# Fitting a nanobody to a CaMKII association-domain protein

The target is a protein from the Terrabacteria group that contains a calcium/calmodulin-dependent protein kinase II (CaMKII) association domain, and the sequence may cover just one domain.

Target: MEGEAELWNFLERHLRSIYEGDWATYEATTHEELSLYEWFVTPHRLDGLPFHRFMVEKNWATRGRAYRLDLLEKRLQRYGDVAIFSYTLLLTVEEEAGLRHRAVNESRVAVRFPEGWKVVHVHKSPAG

Starting nanobody: EVQLVESGGGLVQAGGSLRLSCVASGITLSDYAMAWYRQPPGNERDWVATIFGDFTFYADSVKGRFTVSRDNAKNTLYLQMNSLEPEDTATYYCWDGEYGIWGQGTLVTVSS

Predicted starting complex, target first:
């Protein structure tokens, strides 16, 4: 039985895969029918993985640059095989003009499948 | 300093076409999200279209009539507007998602 620390380790592995370009890890930790709300792209829900693959492989905040990822105001709600992660994500990236900071409020829902935990839903909103 | 400057607005009759341009300076445009918004007179700013890498997204009201595109060599975002309707009358704003920066806007007036 997974404890809270193991679930947070799962989430961090999933999140780092995004910023490090690791599609294999992202795909392994994500359900193929993933749904996403991403306010700066469209008010509509985005379903499936093609947009996420683009994000992971082609449109990176870091692109090999030094970065730091911090999760603030963390909350984990677990209901059996369902885990709801809520947090403010702070991303800091080293760019030519200096450090660039981004903040976003996120929630992610994960479900335990026979092959392991997978994220099934992501909702993002402005943090400031 | 990062600046976005829109141009190409004007008066056009219903059914007509316009192409809006948004020229970026102080940065090189990347594949990150850029968008067009519009503010009709007396109303809130509404989302119109977004381009993010090779993906494009459109508000239902403009889908099939408007096309967003980007020319990285010219550091410019475009909005091709066809089959214009009076309801398209608004100030159009360019928005850059990487820096969270708005342009000053360009007015489009569609007469019946």

The site combines a target loop running from Trp39 to His44, a helical stretch from Pro50 to Trp60, and nearby charged residues such as Glu95, Arg100 and Arg102. Residues are numbered sequentially along each chain, not by an antibody scheme, and CDR1, CDR2 and CDR3 are the nanobody's binding loops.

Every structure and outcome here is computed, and none has been measured. Each trial modifies the best design so far, called the reference.

## The aromatic residues of CDR1 and CDR2

What happens when CDR2 takes phenylalanine 55 to isoleucine and threonine 56 to glycine?

Result: a large predicted loss, with no reliable binding pose. In the reference, binder Phe55 rests against target Pro50, Phe51 and Phe54, while binder Thr56 makes no lasting contact. Isoleucine lacks a flat ring and glycine loosens the backbone, so either could be responsible.

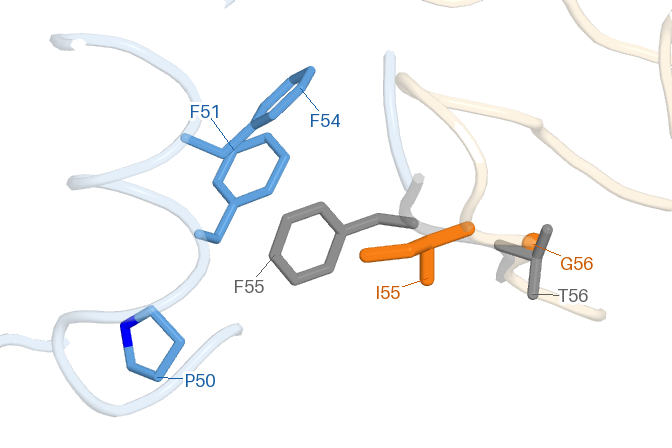
Phenylalanine 55 to isoleucine and threonine 56 to glycine, overlaid on the reference pose near target Pro50, Phe51 and Phe54, with old side chains gray, new ones orange and target residues blue. Here and below, any dashes link polar atoms that lie close in one sampled model; the text follows the consensus of the predictions, so the two can differ.

How does CDR1 respond to tyrosine 32 to threonine with alanine 33 to threonine?

Result: the variant scores far below the reference. Both original residues lie against target Phe40, and without them the model cannot place the nanobody with confidence. Lost aromatic surface at 32 or crowding at 33 might explain it.

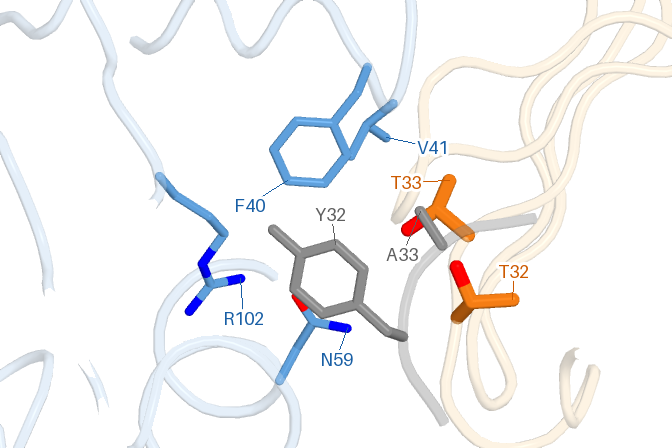
Tyrosine 32 to threonine and alanine 33 to threonine, with target Phe40, Val41, Asn59 and Arg102.

What about aspartate 31 to alanine in CDR1, plus phenylalanine 57 to tyrosine in CDR2?

Result: this pair ranks far lower, and its pose is uncertain. Binder Asp31 only grazes target Phe54 and Asn59, whereas binder Phe57 nestles among target Val41, Thr42, Leu46 and Phe51. A hydroxyl may sit poorly in that largely nonpolar patch, though the removed charge could also matter.

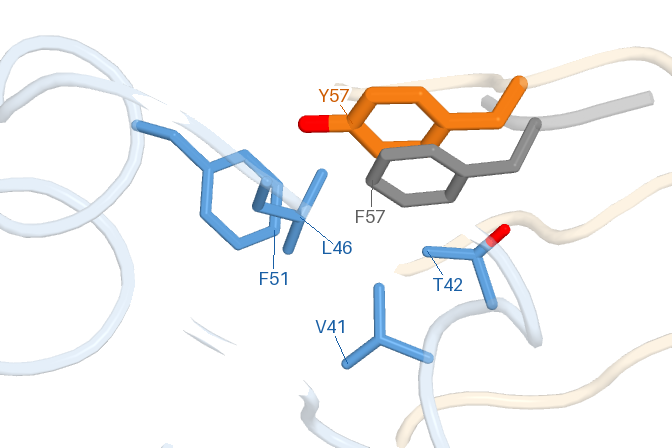
Phenylalanine 57 to tyrosine, with target Val41, Thr42, Leu46 and Phe51.

## CDR2 between the target's loop and helix

What does threonine 50 to arginine do at the start of CDR2?

Result: a predicted gain, and the variant becomes the reference. Binder Thr50 touches target Val41 and hydrogen-bonds to its backbone. Arginine keeps that hold and extends both the packing and the backbone bonding to target Phe40, a reach that plausibly helps. Elsewhere, binder Asp60 gains a hydrogen bond to target His44, while binder Tyr32 and Ala33 leave target Phe40.

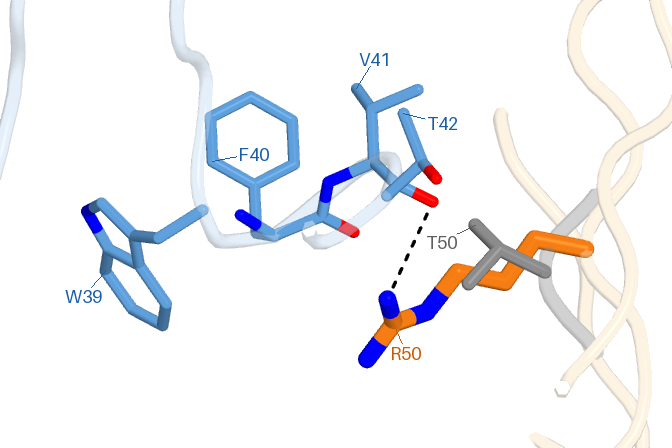
Threonine 50 to arginine, beside target Trp39, Phe40, Val41 and Thr42.

With Arg50 in the binder, how do phenylalanine 52 to tyrosine and phenylalanine 57 to methionine fare?

Result: the design is predicted to bind far worse, and no dependable pose emerges. Binder Phe52 bridges the target's loop (Phe40, Val41) and helix (Phe51, Phe54, Met55), with binder Phe57 covering the neighboring patch. Altering both rings together leaves their separate effects unclear.

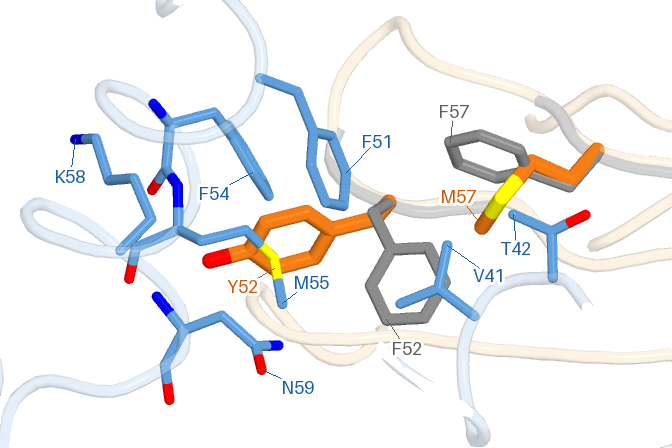
Phenylalanine 52 to tyrosine and phenylalanine 57 to methionine, overlaid on the reference pose near target Val41, Phe51, Phe54 and Met55.

And phenylalanine 57 to methionine by itself?

Result: it scores below the reference. Methionine holds none of the ring's contacts with target Val41, Thr42, Leu46 and Phe51, suggesting that a flexible hydrophobic chain cannot stand in for the ring. The nanobody shifts, bringing its residues 31 to 33 onto target Asn59 and pulling its Arg50 and Phe52 off target Phe40.

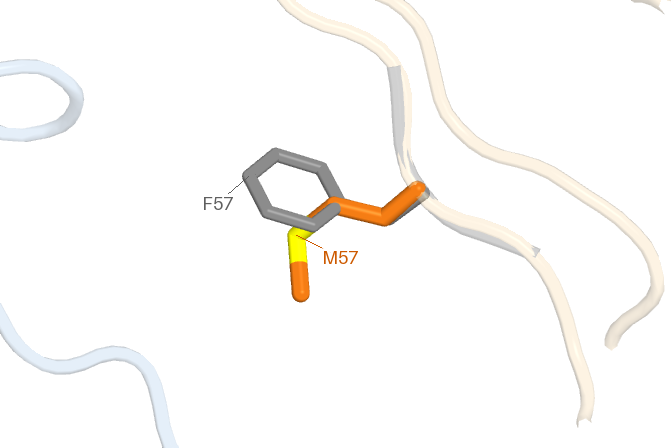
Phenylalanine 57 to methionine, with the old binder overlaid on the new pose and no target residue near enough to draw.

What comes of phenylalanine 52 to arginine alongside glycine 53 to leucine?

Result: the predicted loss is large, and the model settles on no convincing pose. Arginine puts a charge where binder Phe52 meets hydrophobic side chains. Leucine adds bulk where binder Gly53 just brushes target Phe54, and may strain the loop. The trial cannot separate these possibilities.

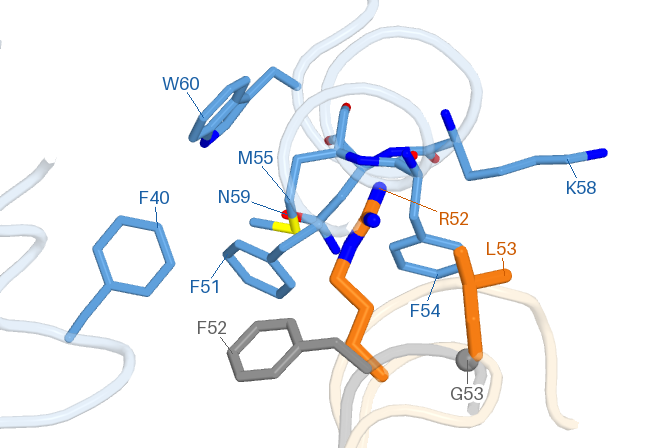
Phenylalanine 52 to arginine and glycine 53 to leucine, overlaid on the reference pose near target Phe40, Phe51, Phe54 and Met55.

How does arginine 50 to lysine compare?

Result: lysine ranks lower. It retains the hydrogen bond to the backbone of target Phe40 and still touches target Val41, but gives up the Val41 backbone bond and the packing against Phe40. Since the charge is unchanged, shape and hydrogen-bond geometry are the likelier explanation.

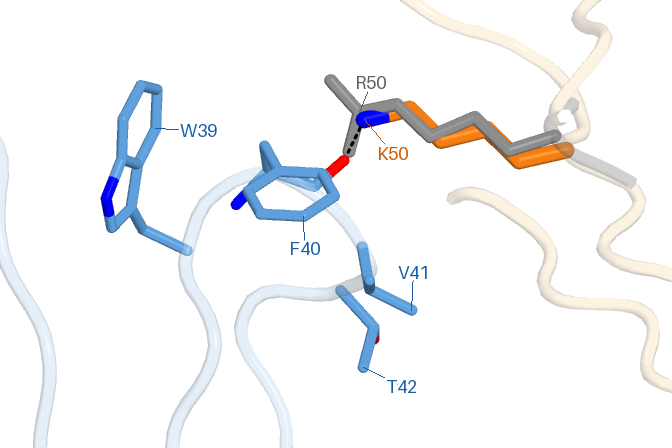
Arginine 50 to lysine, beside target Trp39, Phe40, Val41 and Thr42.

What if phenylalanine 52 to leucine accompanies phenylalanine 57 to methionine?

Result: the pair scores far below the reference and has no trustworthy pose. The methionine alone causes a milder loss, so leucine appears to add to it. Though hydrophobic, leucine may be too small to replace a ring spanning target Phe40, Val41, Phe51, Phe54 and Met55.

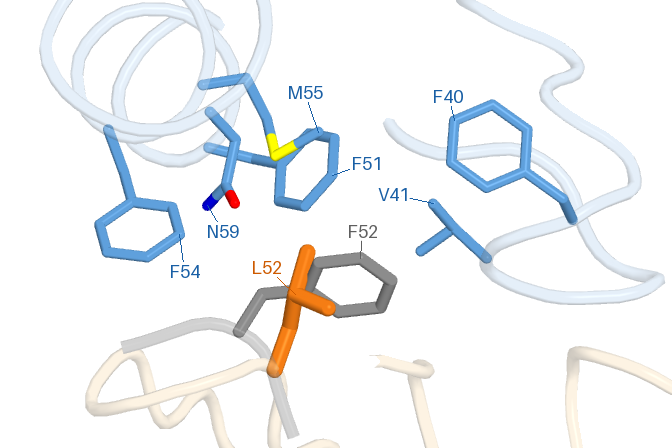
Phenylalanine 52 to leucine, with target Phe40, Val41, Phe51, Phe54 and Met55.

What is the effect of phenylalanine 55 to tyrosine?

Result: the nanobody is predicted to bind far worse, and its placement becomes uncertain. The only addition is a hydroxyl on the ring facing target Pro50, Phe51 and Phe54. Together with the earlier isoleucine variant, this suggests that the spot selects for both flat shape and nonpolar character.

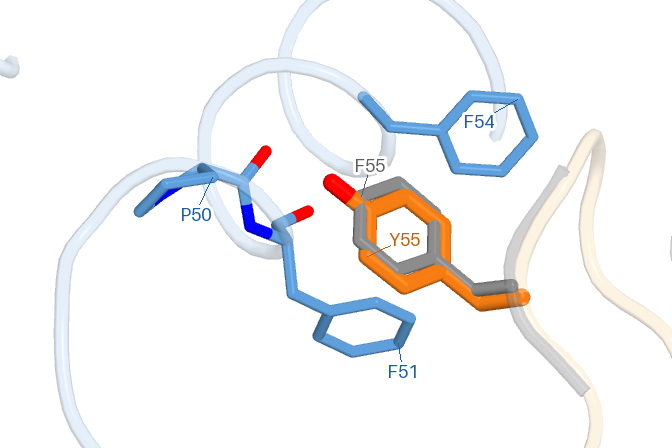
Phenylalanine 55 to tyrosine, with target Pro50, Phe51 and Phe54.

Where does arginine 50 to valine rank?

Result: higher, making it the new reference. Valine cannot form arginine's side-chain hydrogen bonds and simply rests on target Val41. The pose moves, and binder Phe52 leaves target Phe40, Val41 and Met55. Meanwhile, binder Asp31 forms a salt bridge with target Arg63 and a backbone-to-backbone hydrogen bond with target Asn59, which binder Tyr32 now leans against. The benefit may come from this new seating more than from valine's own contact.

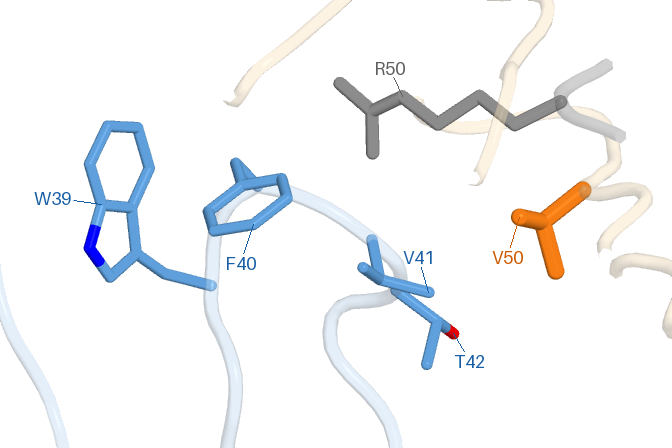
Arginine 50 to valine, beside target Trp39, Phe40, Val41 and Thr42.

## CDR3 and its CDR2 neighbors

On the Val50 design, what does glycine 97 to tyrosine do in CDR3?

Result: it brings a large predicted loss. Glycine hardly reaches target Phe40, while tyrosine contacts target Phe40, Met55, Trp60 and Arg102 and bonds to Arg102 through its own backbone. Binder Phe57 also picks up target Leu46, but binder Tyr99 loses its hydrogen bond and packing with target Glu95. The contacts do not readily explain so steep a drop; perhaps the loop needs glycine's flexibility.

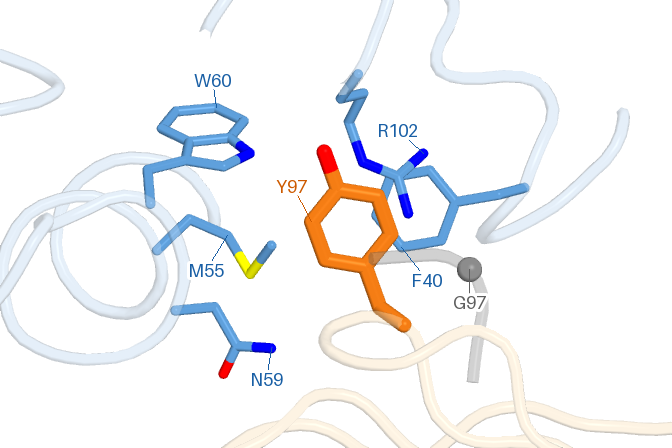
Glycine 97 to tyrosine, with target Phe40, Met55, Asn59, Trp60 and Arg102.

How do valine 50 to tryptophan and glycine 97 to isoleucine work together?

Result: the variant ranks far lower, without a credible pose. Both add bulk facing the target's loop, where binder Val50 touches Val41 and binder Gly97 skims Phe40. Crowding at either position is plausible.

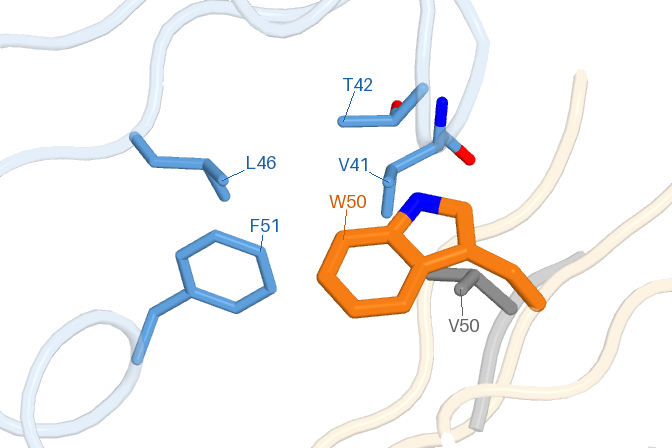
Valine 50 to tryptophan, with target Val41, Thr42, Leu46 and Phe51.

What happens with phenylalanine 52 to tyrosine and, in CDR3, tryptophan 95 to leucine?

Result: this design scores above the reference and replaces it. Binder Tyr52 lies against target Phe51 and Phe54, just as phenylalanine does. Leucine gives up tryptophan's backbone hydrogen bond to target Phe40 and most of its packing there. Elsewhere, binder Ala35 meets target Val41, binder Tyr37 bonds to the backbone of target Trp39, and the backbone of binder Gly97 bonds to target Asn59 as binder Glu98 releases it.

The smaller residue at 95 may let these surfaces settle together, but neither substitution is tested alone. Tyr52 also appears in an earlier, much lower-ranked pair, so its surroundings seem to matter.

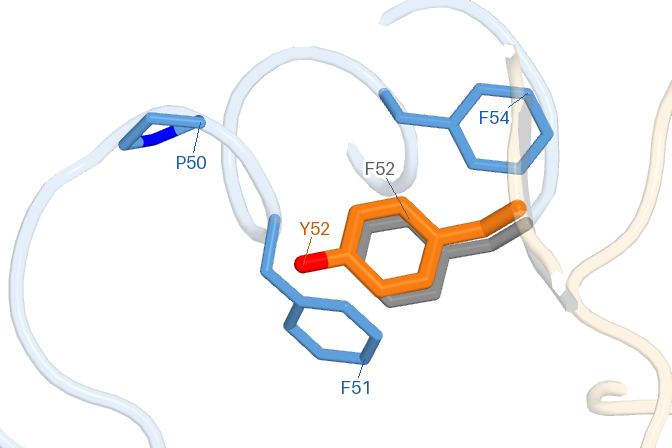
Phenylalanine 52 to tyrosine, with target Pro50, Phe51 and Phe54.

## Around target Phe54 and Asn59

With Val50, Tyr52 and Leu95 in the binder, what does serine 30 to asparagine do in CDR1?

Result: the model predicts a large loss and finds no reliable pose. Binder Ser30 has only a glancing contact with target Phe54, so the contacts leave this outcome unexplained.

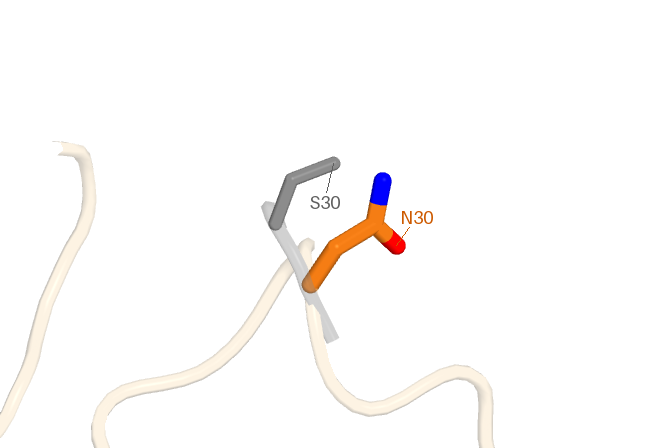
Serine 30 to asparagine, with no target residue near enough to draw.

What about tyrosine 52 to isoleucine with glycine 97 to phenylalanine?

Result: the pair is predicted to bind far worse, with no well-defined pose. It removes the ring facing target Phe51 and Phe54 and adds one where the binder's backbone bonds to target Asn59. Both changes echo earlier losses, and neither can be singled out.

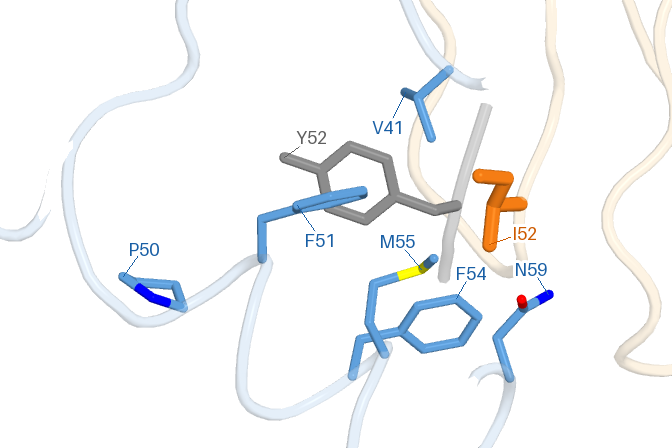
Tyrosine 52 to isoleucine, with target Val41, Phe51, Phe54, Met55 and Asn59.

How does tyrosine 32 to leucine fare in CDR1?

Result: it ranks lower than the reference. Leucine still touches target Asn59 but cannot make tyrosine's hydrogen bond to target Arg63. Binder Glu98 also trades its salt bridge with target Arg102 for one with Arg65, and comes near the like-charged target Glu95. The missing bond and this repulsion may both contribute.

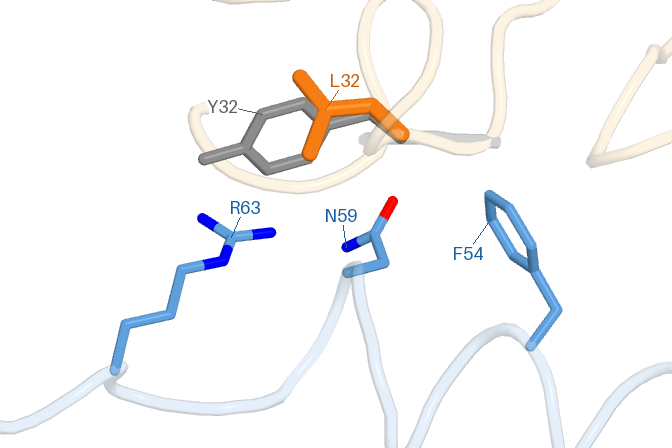
Tyrosine 32 to leucine, with target Phe54, Asn59 and Arg63.

## The whole interface

The best design carries threonine 50 to valine, phenylalanine 52 to tyrosine and tryptophan 95 to leucine. It ranks far above the starting nanobody, and its interface is predicted with confidence.

Best design: EVQLVESGGGLVQAGGSLRLSCVASGITLSDYAMAWYRQPPGNERDWVAVIYGDFTFYADSVKGRFTVSRDNAKNTLYLQMNSLEPEDTATYYCLDGEYGIWGQGTLVTVSS

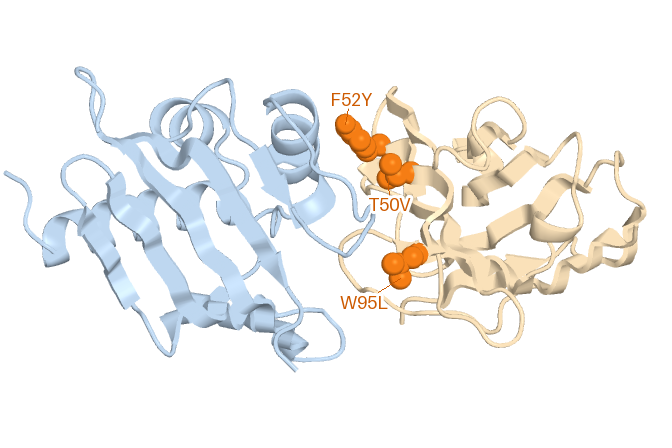
The final complex, with the target pale blue, the binder pale orange and side chains that differ from the start shown as orange spheres.

Against the target's loop, the predictions favor compact nonpolar binder residues (Ala33, Ala35 and Val50) on Val41, with the framework's Tyr37 and Trp47 hydrogen-bonding to the loop backbone. Against the helix they favor rings: binder Tyr52, found together with Leu95, on target Phe51 and Phe54, and an unmodified Phe55 on target Pro50. Binder Phe57 is worth keeping on the evidence of earlier poses, though it is not among the final contacts.

The polar edge is predicted to suit acids and hydrogen-bonding rings. Binder Asp31 pairs with target Lys58 and Arg63, and binder Glu98 with target Arg100 and Arg102. Binder Tyr32 bonds to target Arg63 and binder Tyr99 to target Glu95, while the binder's backbone at 31, 33 and 97 holds target Asn59.

The predictions argue against asparagine at binder position 30, leucine at 32, tyrosine at 55 and methionine at 57. Every variant that removes the ring at 52 or replaces the glycine at 97 also ranks far lower, mostly in paired substitutions, so the predictions favor keeping 52 aromatic and 97 free of a side chain.